Substitutions in a minibinder against an N-acetylmuramoyl-L-alanine amidase

The target is an N-acetylmuramoyl-L-alanine amidase from Halobacteroidaceae, possibly a single domain of it.

Target sequence: MIAIWKGIVVHHSASPDVSANKIDRWHREKGWKGVGYHFVIRANGDIEPARNFESAGTHARGRNQNYIGICLTGDFTKHPPTPEQISSLIHLTKGIKSRWGAEKIEKHHKNCLGPMFPWDFFIQAV

Starting minibinder: MREEERIRELLEESERLLDSGASPEEVYLVLKRIRAVMEGGPEPKAEDIPDPIKGASEEELRFILRIWFRYIRQLVSSGRLREAIEELRREQQ

Folding the sequences together gives this model.
Amino acid sequence: MIAIWKGIVVHHSASPDVSANKIDRWHREKGWKGVGYHFVIRANGDIEPARNFESAGTHARGRNQNYIGICLTGDFTKHPPTPEQISSLIHLTKGIKSRWGAEKIEKHHKNCLGPMFPWDFFIQAV
Amino acid sequence: MREEERIRELLEESERLLDSGASPEEVYLVLKRIRAVMEGGPEPKAEDIPDPIKGASEEELRFILRIWFRYIRQLVSSGRLREAIEELRREQQ
């Protein structure tokens, strides 16, 4: 049975650039079942798959069952995402919408990501 | 040459290239040079354009690159460039 994804939630790690494996270890040290995001986008733009697409995430309470979680490494209260990260995010988002019809695109909450993330530009591009 | 002076020169070059309609890849290479100065790394090669940048539309890429140049200009004008460089290099440790 194919999972039906309603949307995407975009997060930042609020940390330096780290691998999905390091996030997985970090989450397990907190007592969680590992990385909660489905994708991690590294500072160089590499897209690292993390949690299985067909599994619910652990990235956004109330949206884990039907929203794909995408995490960009970095803290966008301190600096913008890299050009590589934004380009990769746009392409990944378009692919997810095309493959699963996941039409809603949301932040984790209003103040997540920070003021240096170009949210309006991103929404207009996808 | 001091890091700040070099970054100011590169920011001026980015403005000239954007105003003249230069290719987004050429403008991207200016940003890579700025990043190399901030990280203390070697000069980037012209052929080192990663796939996410090659795949971006020219109009989107110009906008994305301006975000970073604006951020760096603000670091310079607010006197926070050295602090940002130190934090960046510490994170690489």
């Amino acid at each position: 049975m194919i999972a039906i994804w309603k949307g995407i939630v975009v997060h930042h790690s609020a940390s330096p650039d780290v691998s999905a494996n390091k996030i997985d270890r970090w989450h397990r040290e907190k007592g969680w079942k590992g990385v909660g995001y489905h994708f991690v986008i590294r500072a160089n733009g590499d897209i690292e798959p993390a949690r299985n697409f067909e599994s619910a995430g652990t990235h956004a309470r109330g949206r884990n069952q039907n929203y794909i979680g995408i995490c960009l490494t970095g803290d966008f209260t301190k600096h913008p995402p890299t050009p590589e990260q934004i380009s990769s995010l746009i392409h990944l988002t378009k692919g997810i919408k095309s493959r699963w019809g996941a039409e809603k695109i949301e932040k984790h909450h209003k103040n997540c990501l920070g003021p240096m993330f170009p949210w309006d530009f991103f929404i207009q591009a996808v | 040459m001091r890091e700040e002076e070099r970054i100011r020169e590169l920011l001026e070059e980015s403005e000239r290239l954007l105003d003249s309609g230069a290719s987004p890849e050429e403008v991207y290479l200016v940003l890579k040079r700025i990043r190399a100065v901030m990280e203390g790394g070697p000069e980037p090669k012209a052929e080192d354009i990663p796939d996410p940048i090659k795949g971006a539309s020219e109009e989107e890429l110009r906008f994305i690159l301006r975000i970073w140049f604006r951020y760096i200009r603000q670091l310079v004008s607010s006197g926070r460039l050295r602090e940002a460089i130190e934090e960046l290099r510490r994170e690489q440790q």

All structures and effects on binding here come from computer predictions, and none is measured.

Design 1. P50Y is predicted to be very harmful relative to the starting design. The binder's P50 lies in a loop and only grazes target E84, yet with tyrosine the complex cannot be modelled reliably. So faint a contact does not explain the result; proline's rigid ring may help shape the loop. The start remains the running best.

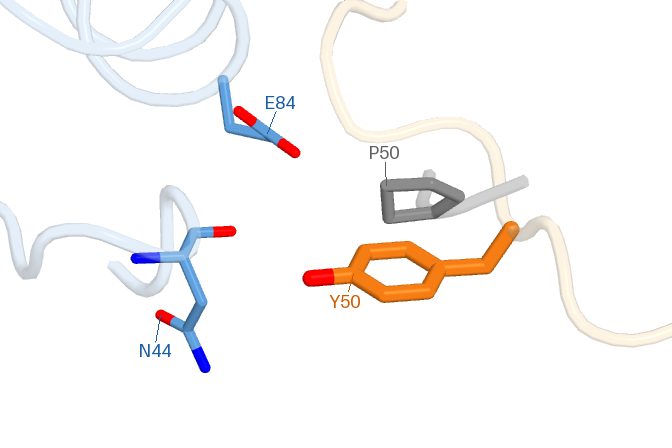
P50Y, laid onto the earlier design's pose near target N44 and E84, with the old side chain gray, the new one orange and target residues blue. Here and below, any dashes link polar atoms that lie close in one sampled model; only those that persist from model to model count as bonds in the text.

Design 2. With A56L, predicted affinity is about unchanged. This binder loop position goes from brushing target S87 and H91 to resting against S87. There is room for leucine, but a small polar serine probably offers it little hydrophobic surface. The substitution is not kept.

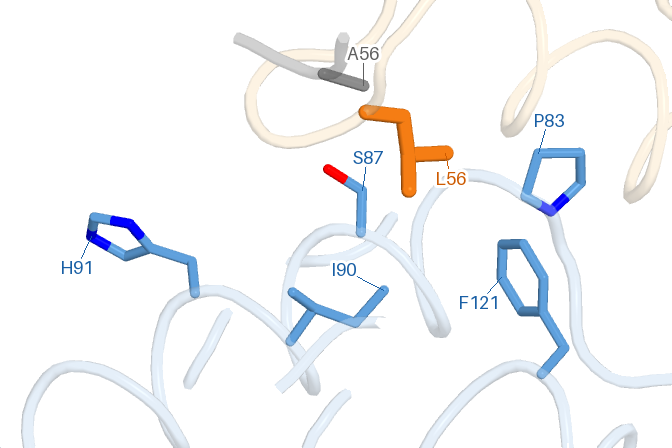
A56L with target S87, I90, H91 and F121.

Design 3. I64H is computed to be strongly unfavorable. On the binder's fourth helix, I64 nestles against target P83, I86 and F121, all nonpolar. Histidine leaves the binding arrangement uncertain, plausibly because its flat ring fits poorly and its nitrogens lack hydrogen-bond partners in this patch. I64 stays.

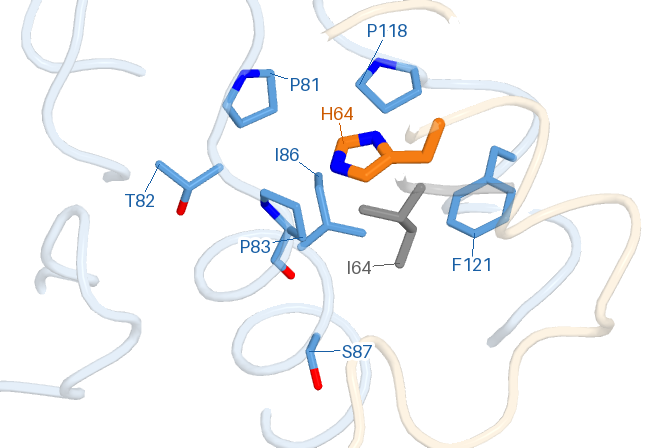
I64H among target P83, I86, P118 and F121.

Design 4. Predicted affinity is far lower with I53F. The binder's I53, in its third helix, lies against target P83 and E84, while the phenylalanine variant has no dependable docked structure. Both side chains are hydrophobic, so size or shape is the likely problem. The running best keeps I53.

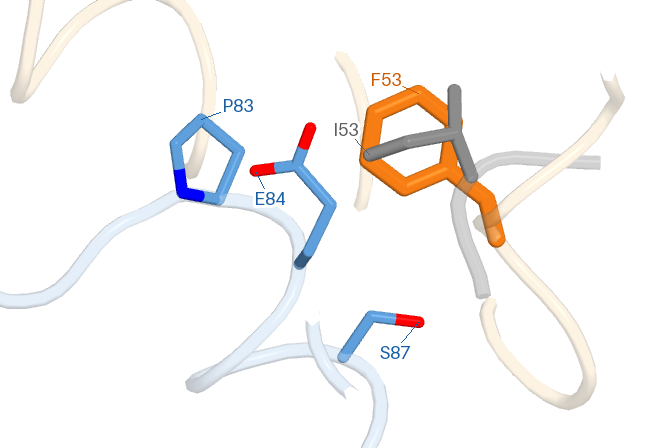
I53F beside target P83, E84 and S87.

Design 5. P52G is predicted to be very harmful. Also in the binder's third helix, P52 touches target G45 and E84 and hydrogen-bonds through its backbone to target S87. With glycine, the model cannot place the binder with confidence. Removing the ring takes away contact surface and frees the backbone, and either could matter. Glycine is not adopted.

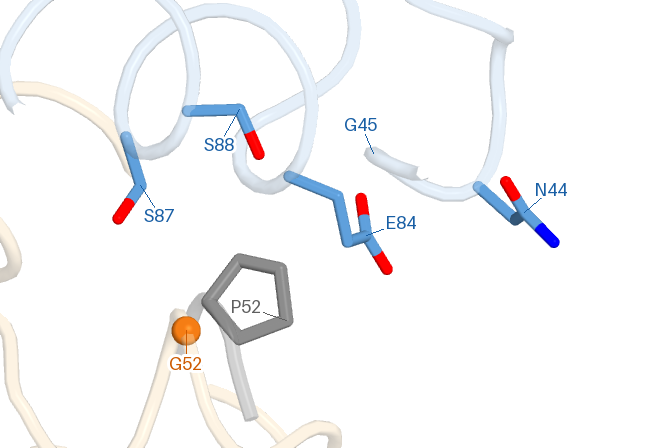
P52G with target G45, E84, S87 and S88.

Design 6. L31A gives much lower predicted affinity. From the binder's second helix, L31 reaches target P83, whereas alanine makes no lasting contact. The binder's P52 also loses its contacts with target G45 and E84 and its backbone hydrogen bond to S87. This suggests that leucine both covers P83 and helps seat the neighboring part of the binder. L31 is retained.

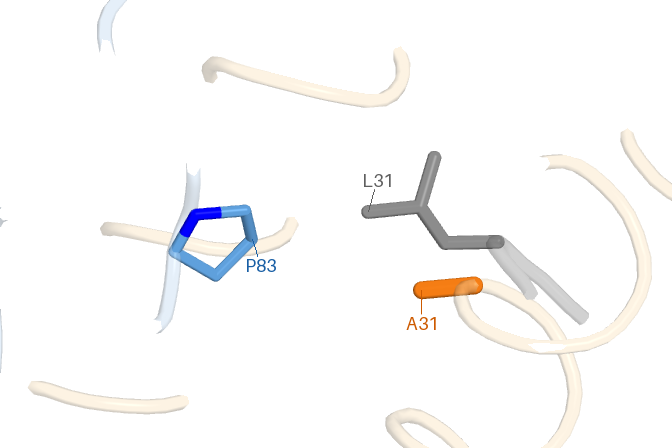
L31A near target P83.

Design 7. P52I is predicted to be helpful. Isoleucine keeps the contact with target E84, gives up G45 and the backbone hydrogen bond to S87, and lies along target S87, S88 and H91. Elsewhere, the binder's K32 gains a salt bridge to target E84. A branched nonpolar side chain seems to cover this face of the target helix better than proline does, though the salt bridge may share the credit. This design becomes the running best, and I52 is carried forward.

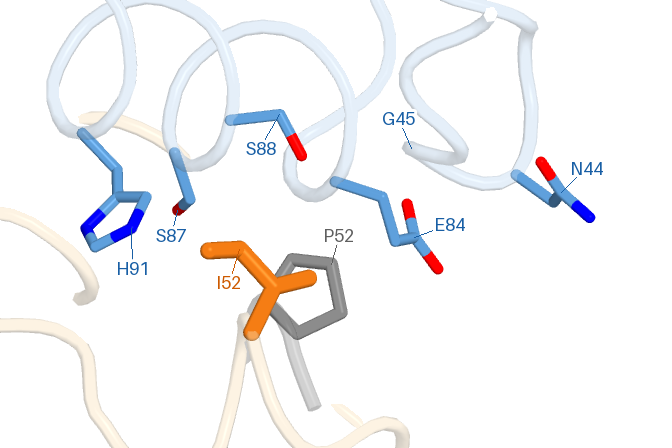
P52I with target G45, E84, S87, S88 and H91.

Design 8. Against the new running best, Y71R is computed to be highly unfavorable. Y71, on the binder's fourth helix, hydrogen-bonds to the backbone of target K78 and sets its ring against target H79, P80 and M116. The arginine variant yields no trustworthy complex. Arginine can donate hydrogen bonds, but it probably replaces the aromatic surface poorly, and it brings a positive charge near a target lysine. Y71 stays.

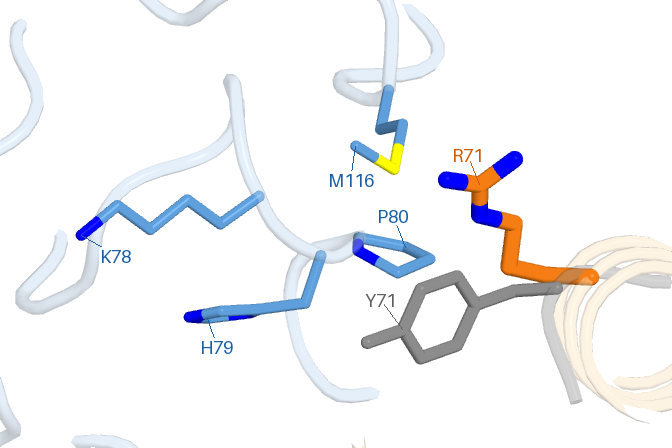
Y71R beside target K78, H79, P80 and M116.

Design 9. L31H lowers predicted affinity. Histidine still meets target P83, as leucine does, but the binder's I52 loses touch with target E84. As with alanine, a change at binder position 31 disturbs position 52. Histidine's bulk may preserve part of leucine's role, with its polar ring a poorer match for the target proline. It is not kept.

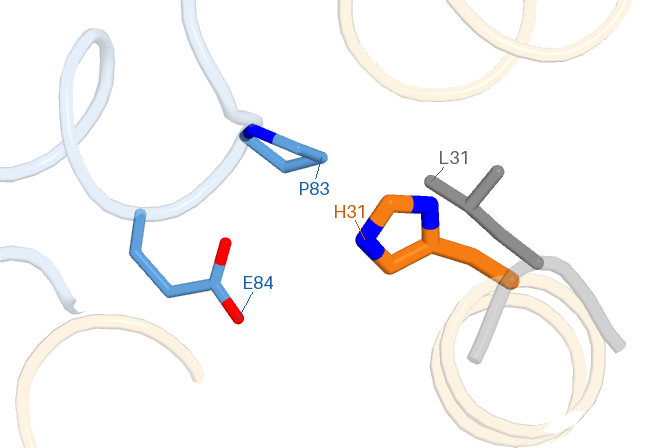
L31H next to target P83 and E84.

Design 10. L31K is predicted to be very harmful. Leucine's contact with target P83 gives way to a complex too uncertain to interpret. Although target E84 is nearby, a positive charge at this binder position brings no evident benefit. Taken with alanine and histidine, the result suggests a need for a sizable nonpolar side chain, so leucine remains.

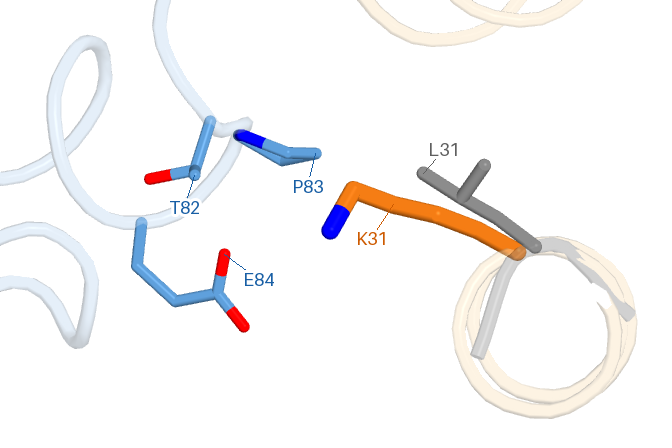
L31K, laid onto the earlier design's pose, near target T82, P83 and E84.

Design 11. For I53Y, the computed effect is strongly unfavorable. Isoleucine fits against target P83 and E84, but tyrosine, like phenylalanine, leaves the binder without a well-defined placement. The added hydroxyl does not rescue the ring, consistent with a space poorly shaped for aromatic side chains. The running best is unchanged.

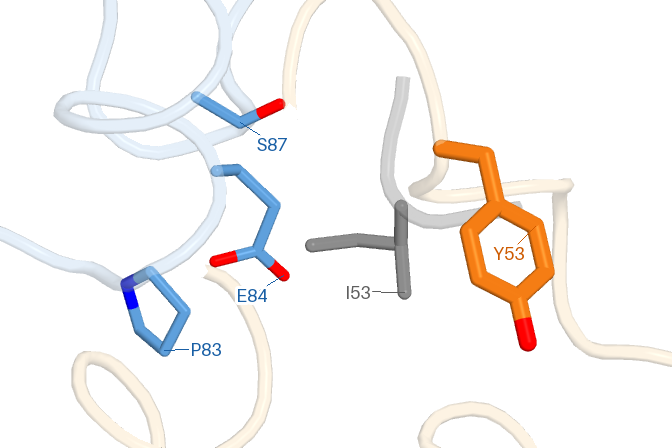
I53Y with target P83, E84 and S87.

Design 12. Predicted affinity is much lower with E60T. On the binder's fourth helix, glutamate and threonine both touch target F121. The binder's F63 gains a contact with target P118, while its L65 loses one with target P83. These small shifts do not explain so large a drop. One possibility is that threonine, branched close to the backbone, suits the helix less well than glutamate. E60 is retained.

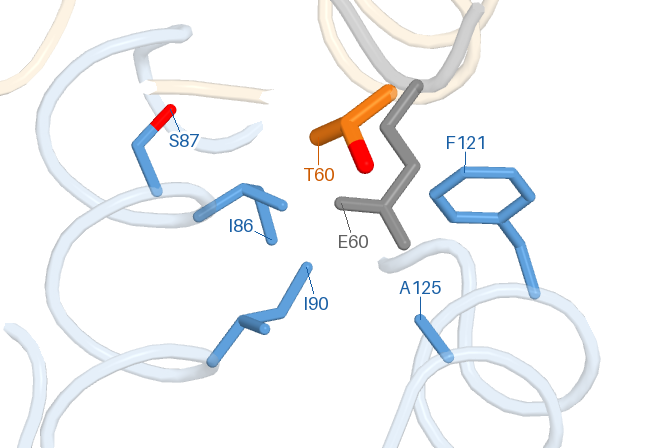
E60T near target I86, I90, F121 and A125.

Design 13. I67M is computed to be favorable. From the binder's fourth helix, methionine touches the same target prolines as isoleucine, P80 and P118, while the binder's L65 loses contact with target P83. The contacts alone do not account for the gain, but a longer, flexible, nonpolar side chain may settle more closely against the proline rings. The L65 contact is also lost with E60T, so its loss is a poor guide to outcome. This design becomes the running best, carrying I52 and M67.

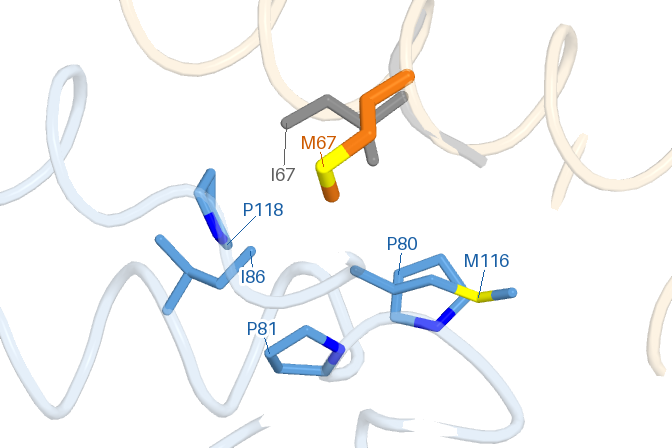
I67M with target P80, P81, M116 and P118.

Design 14. P24A is predicted to be harmless, with no clear gain over the running best. Neither proline nor alanine at this position in the binder's second helix holds a contact with the target, which fits the neutral result. P24 stays.

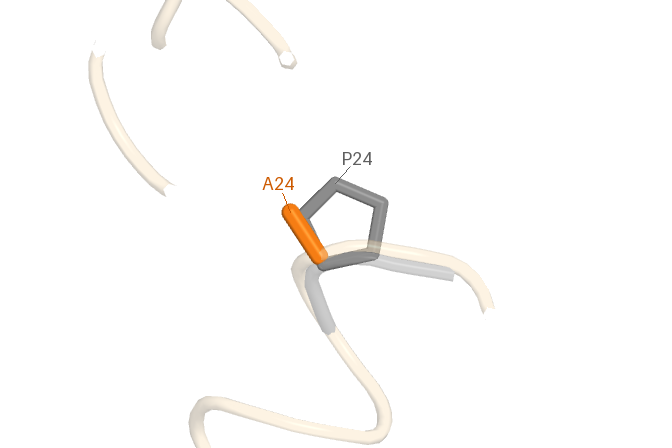
P24A, with no target residue close enough to be drawn.

Design 15. E91Q leaves predicted affinity essentially level. In the binder's fifth helix, glutamine rests against target P16 just as glutamate does, so this contact apparently needs no charge. The salt bridge from binder E87 to target K78 disappears at no evident cost, suggesting that it contributes little. The substitution is not carried forward.

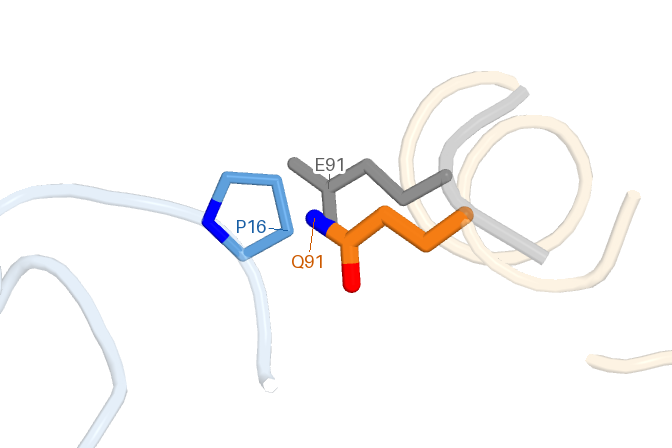
E91Q beside target P16.

Design 16. I53V is predicted to be very harmful. Valine keeps isoleucine's branching and is just one carbon smaller, yet the fit against target P83 and E84 is replaced by an unreliable complex. Since larger rings also fare badly, this binder position appears to need a close match in both reach and shape. I53 remains.

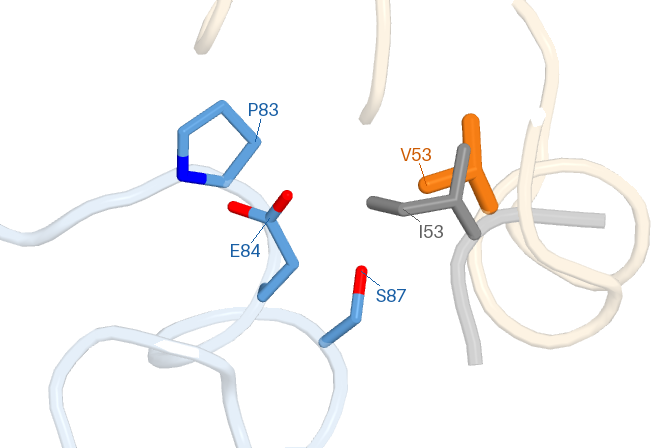
I53V near target P83, E84 and S87.

Design 17. Predicted affinity is lower with I52Q. The binder's glutamine hydrogen-bonds to the backbone of target G45, and its own backbone bonds to target S87, but isoleucine's close packing along target E84, S87, S88 and H91 is gone. Polar groups must shed water to pair up, so the new bonds probably do not repay the lost surface contact. The running best keeps I52.

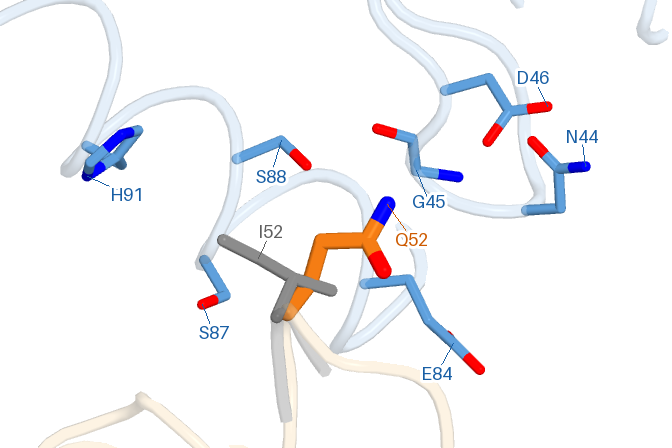
I52Q with target G45, E84, S87, S88 and H91.

Design 18. I52N is computed to be strongly unfavorable. The binder's asparagine hydrogen-bonds to target S88 and to the backbone of target E84, and its own backbone bonds to target S87. Again, polar bonds replace isoleucine's packing along the target helix. Asparagine is shorter than glutamine and has less nonpolar surface, which may explain the steeper fall. It is not adopted.

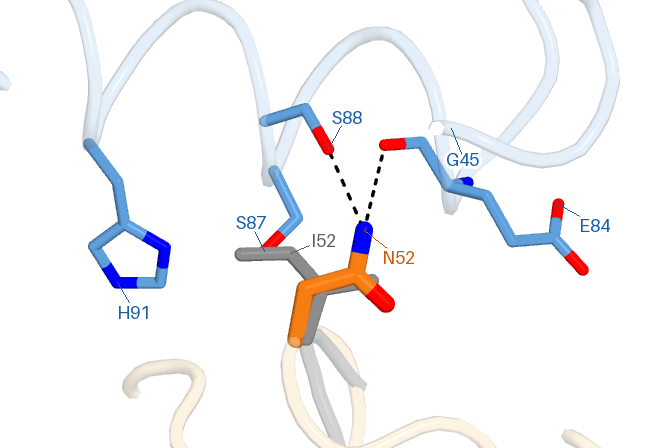
I52N among target G45, E84, S87, S88 and H91.

Design 19. I53H gives far lower predicted affinity. In place of isoleucine's contacts with target P83 and E84, there is no convincing bound structure. Histidine could in principle hydrogen-bond to the glutamate, but it fares like the other rings and valine, again pointing to shape as the constraint. I53 stays.

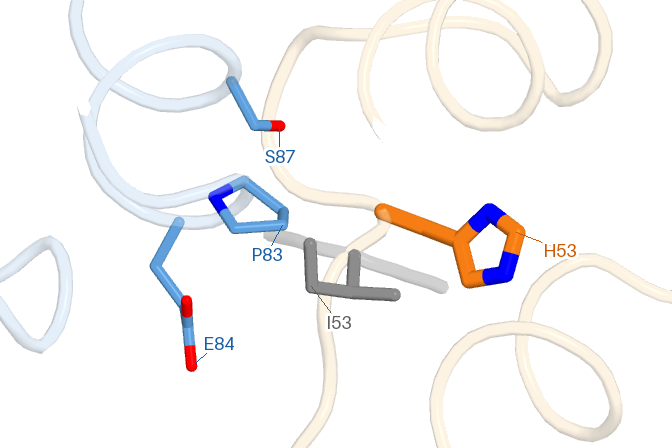
I53H beside target P83, E84 and S87.

The overall best is design 13, which carries P52I and I67M. Its predicted affinity is much higher than that of the start, and its interface is modelled with confidence.

Final sequence: MREEERIRELLEESERLLDSGASPEEVYLVLKRIRAVMEGGPEPKAEDIPDIIKGASEEELRFILRMWFRYIRQLVSSGRLREAIEELRREQQ

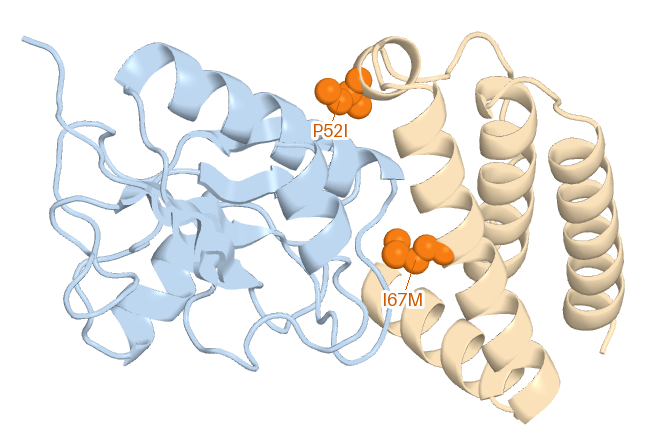
The whole final complex, with the target pale blue, the binder pale orange and the side chains that differ from the start as orange spheres.

For this target, the predictions favor closely fitted nonpolar side chains around its P83 and the adjoining helix. On the binder, that means leucine at 31, isoleucine at 53, and isoleucine at 64, which also reaches target I86 and F121. Isoleucine is the best of the residues tried at binder position 52, along target E84, S87, S88 and H91. Methionine is preferred to isoleucine at 67, against target P80 and P118, and tyrosine at 71 supplies both an aromatic surface and a hydrogen bond to the backbone of target K78.

Other contacts in the final model go untested. Binder W68 spans target P80 through P83 and hydrogen-bonds to the backbone of P81, binder F63 touches target F121, and binder Y28 and K32 engage target E84 through a hydrogen bond and a salt bridge, respectively.

The predictions argue against shrinking binder L31 or I53, placing rings at 53, putting polar or charged side chains at 31 or 64, or replacing Y71 with arginine. At 52, they disfavor glycine and trading packing for hydrogen bonds. They also favor keeping binder P50 and E60, although the contacts do not show why. Binder positions 24, 56 and 91 tolerate the substitutions tried, with no predicted gain.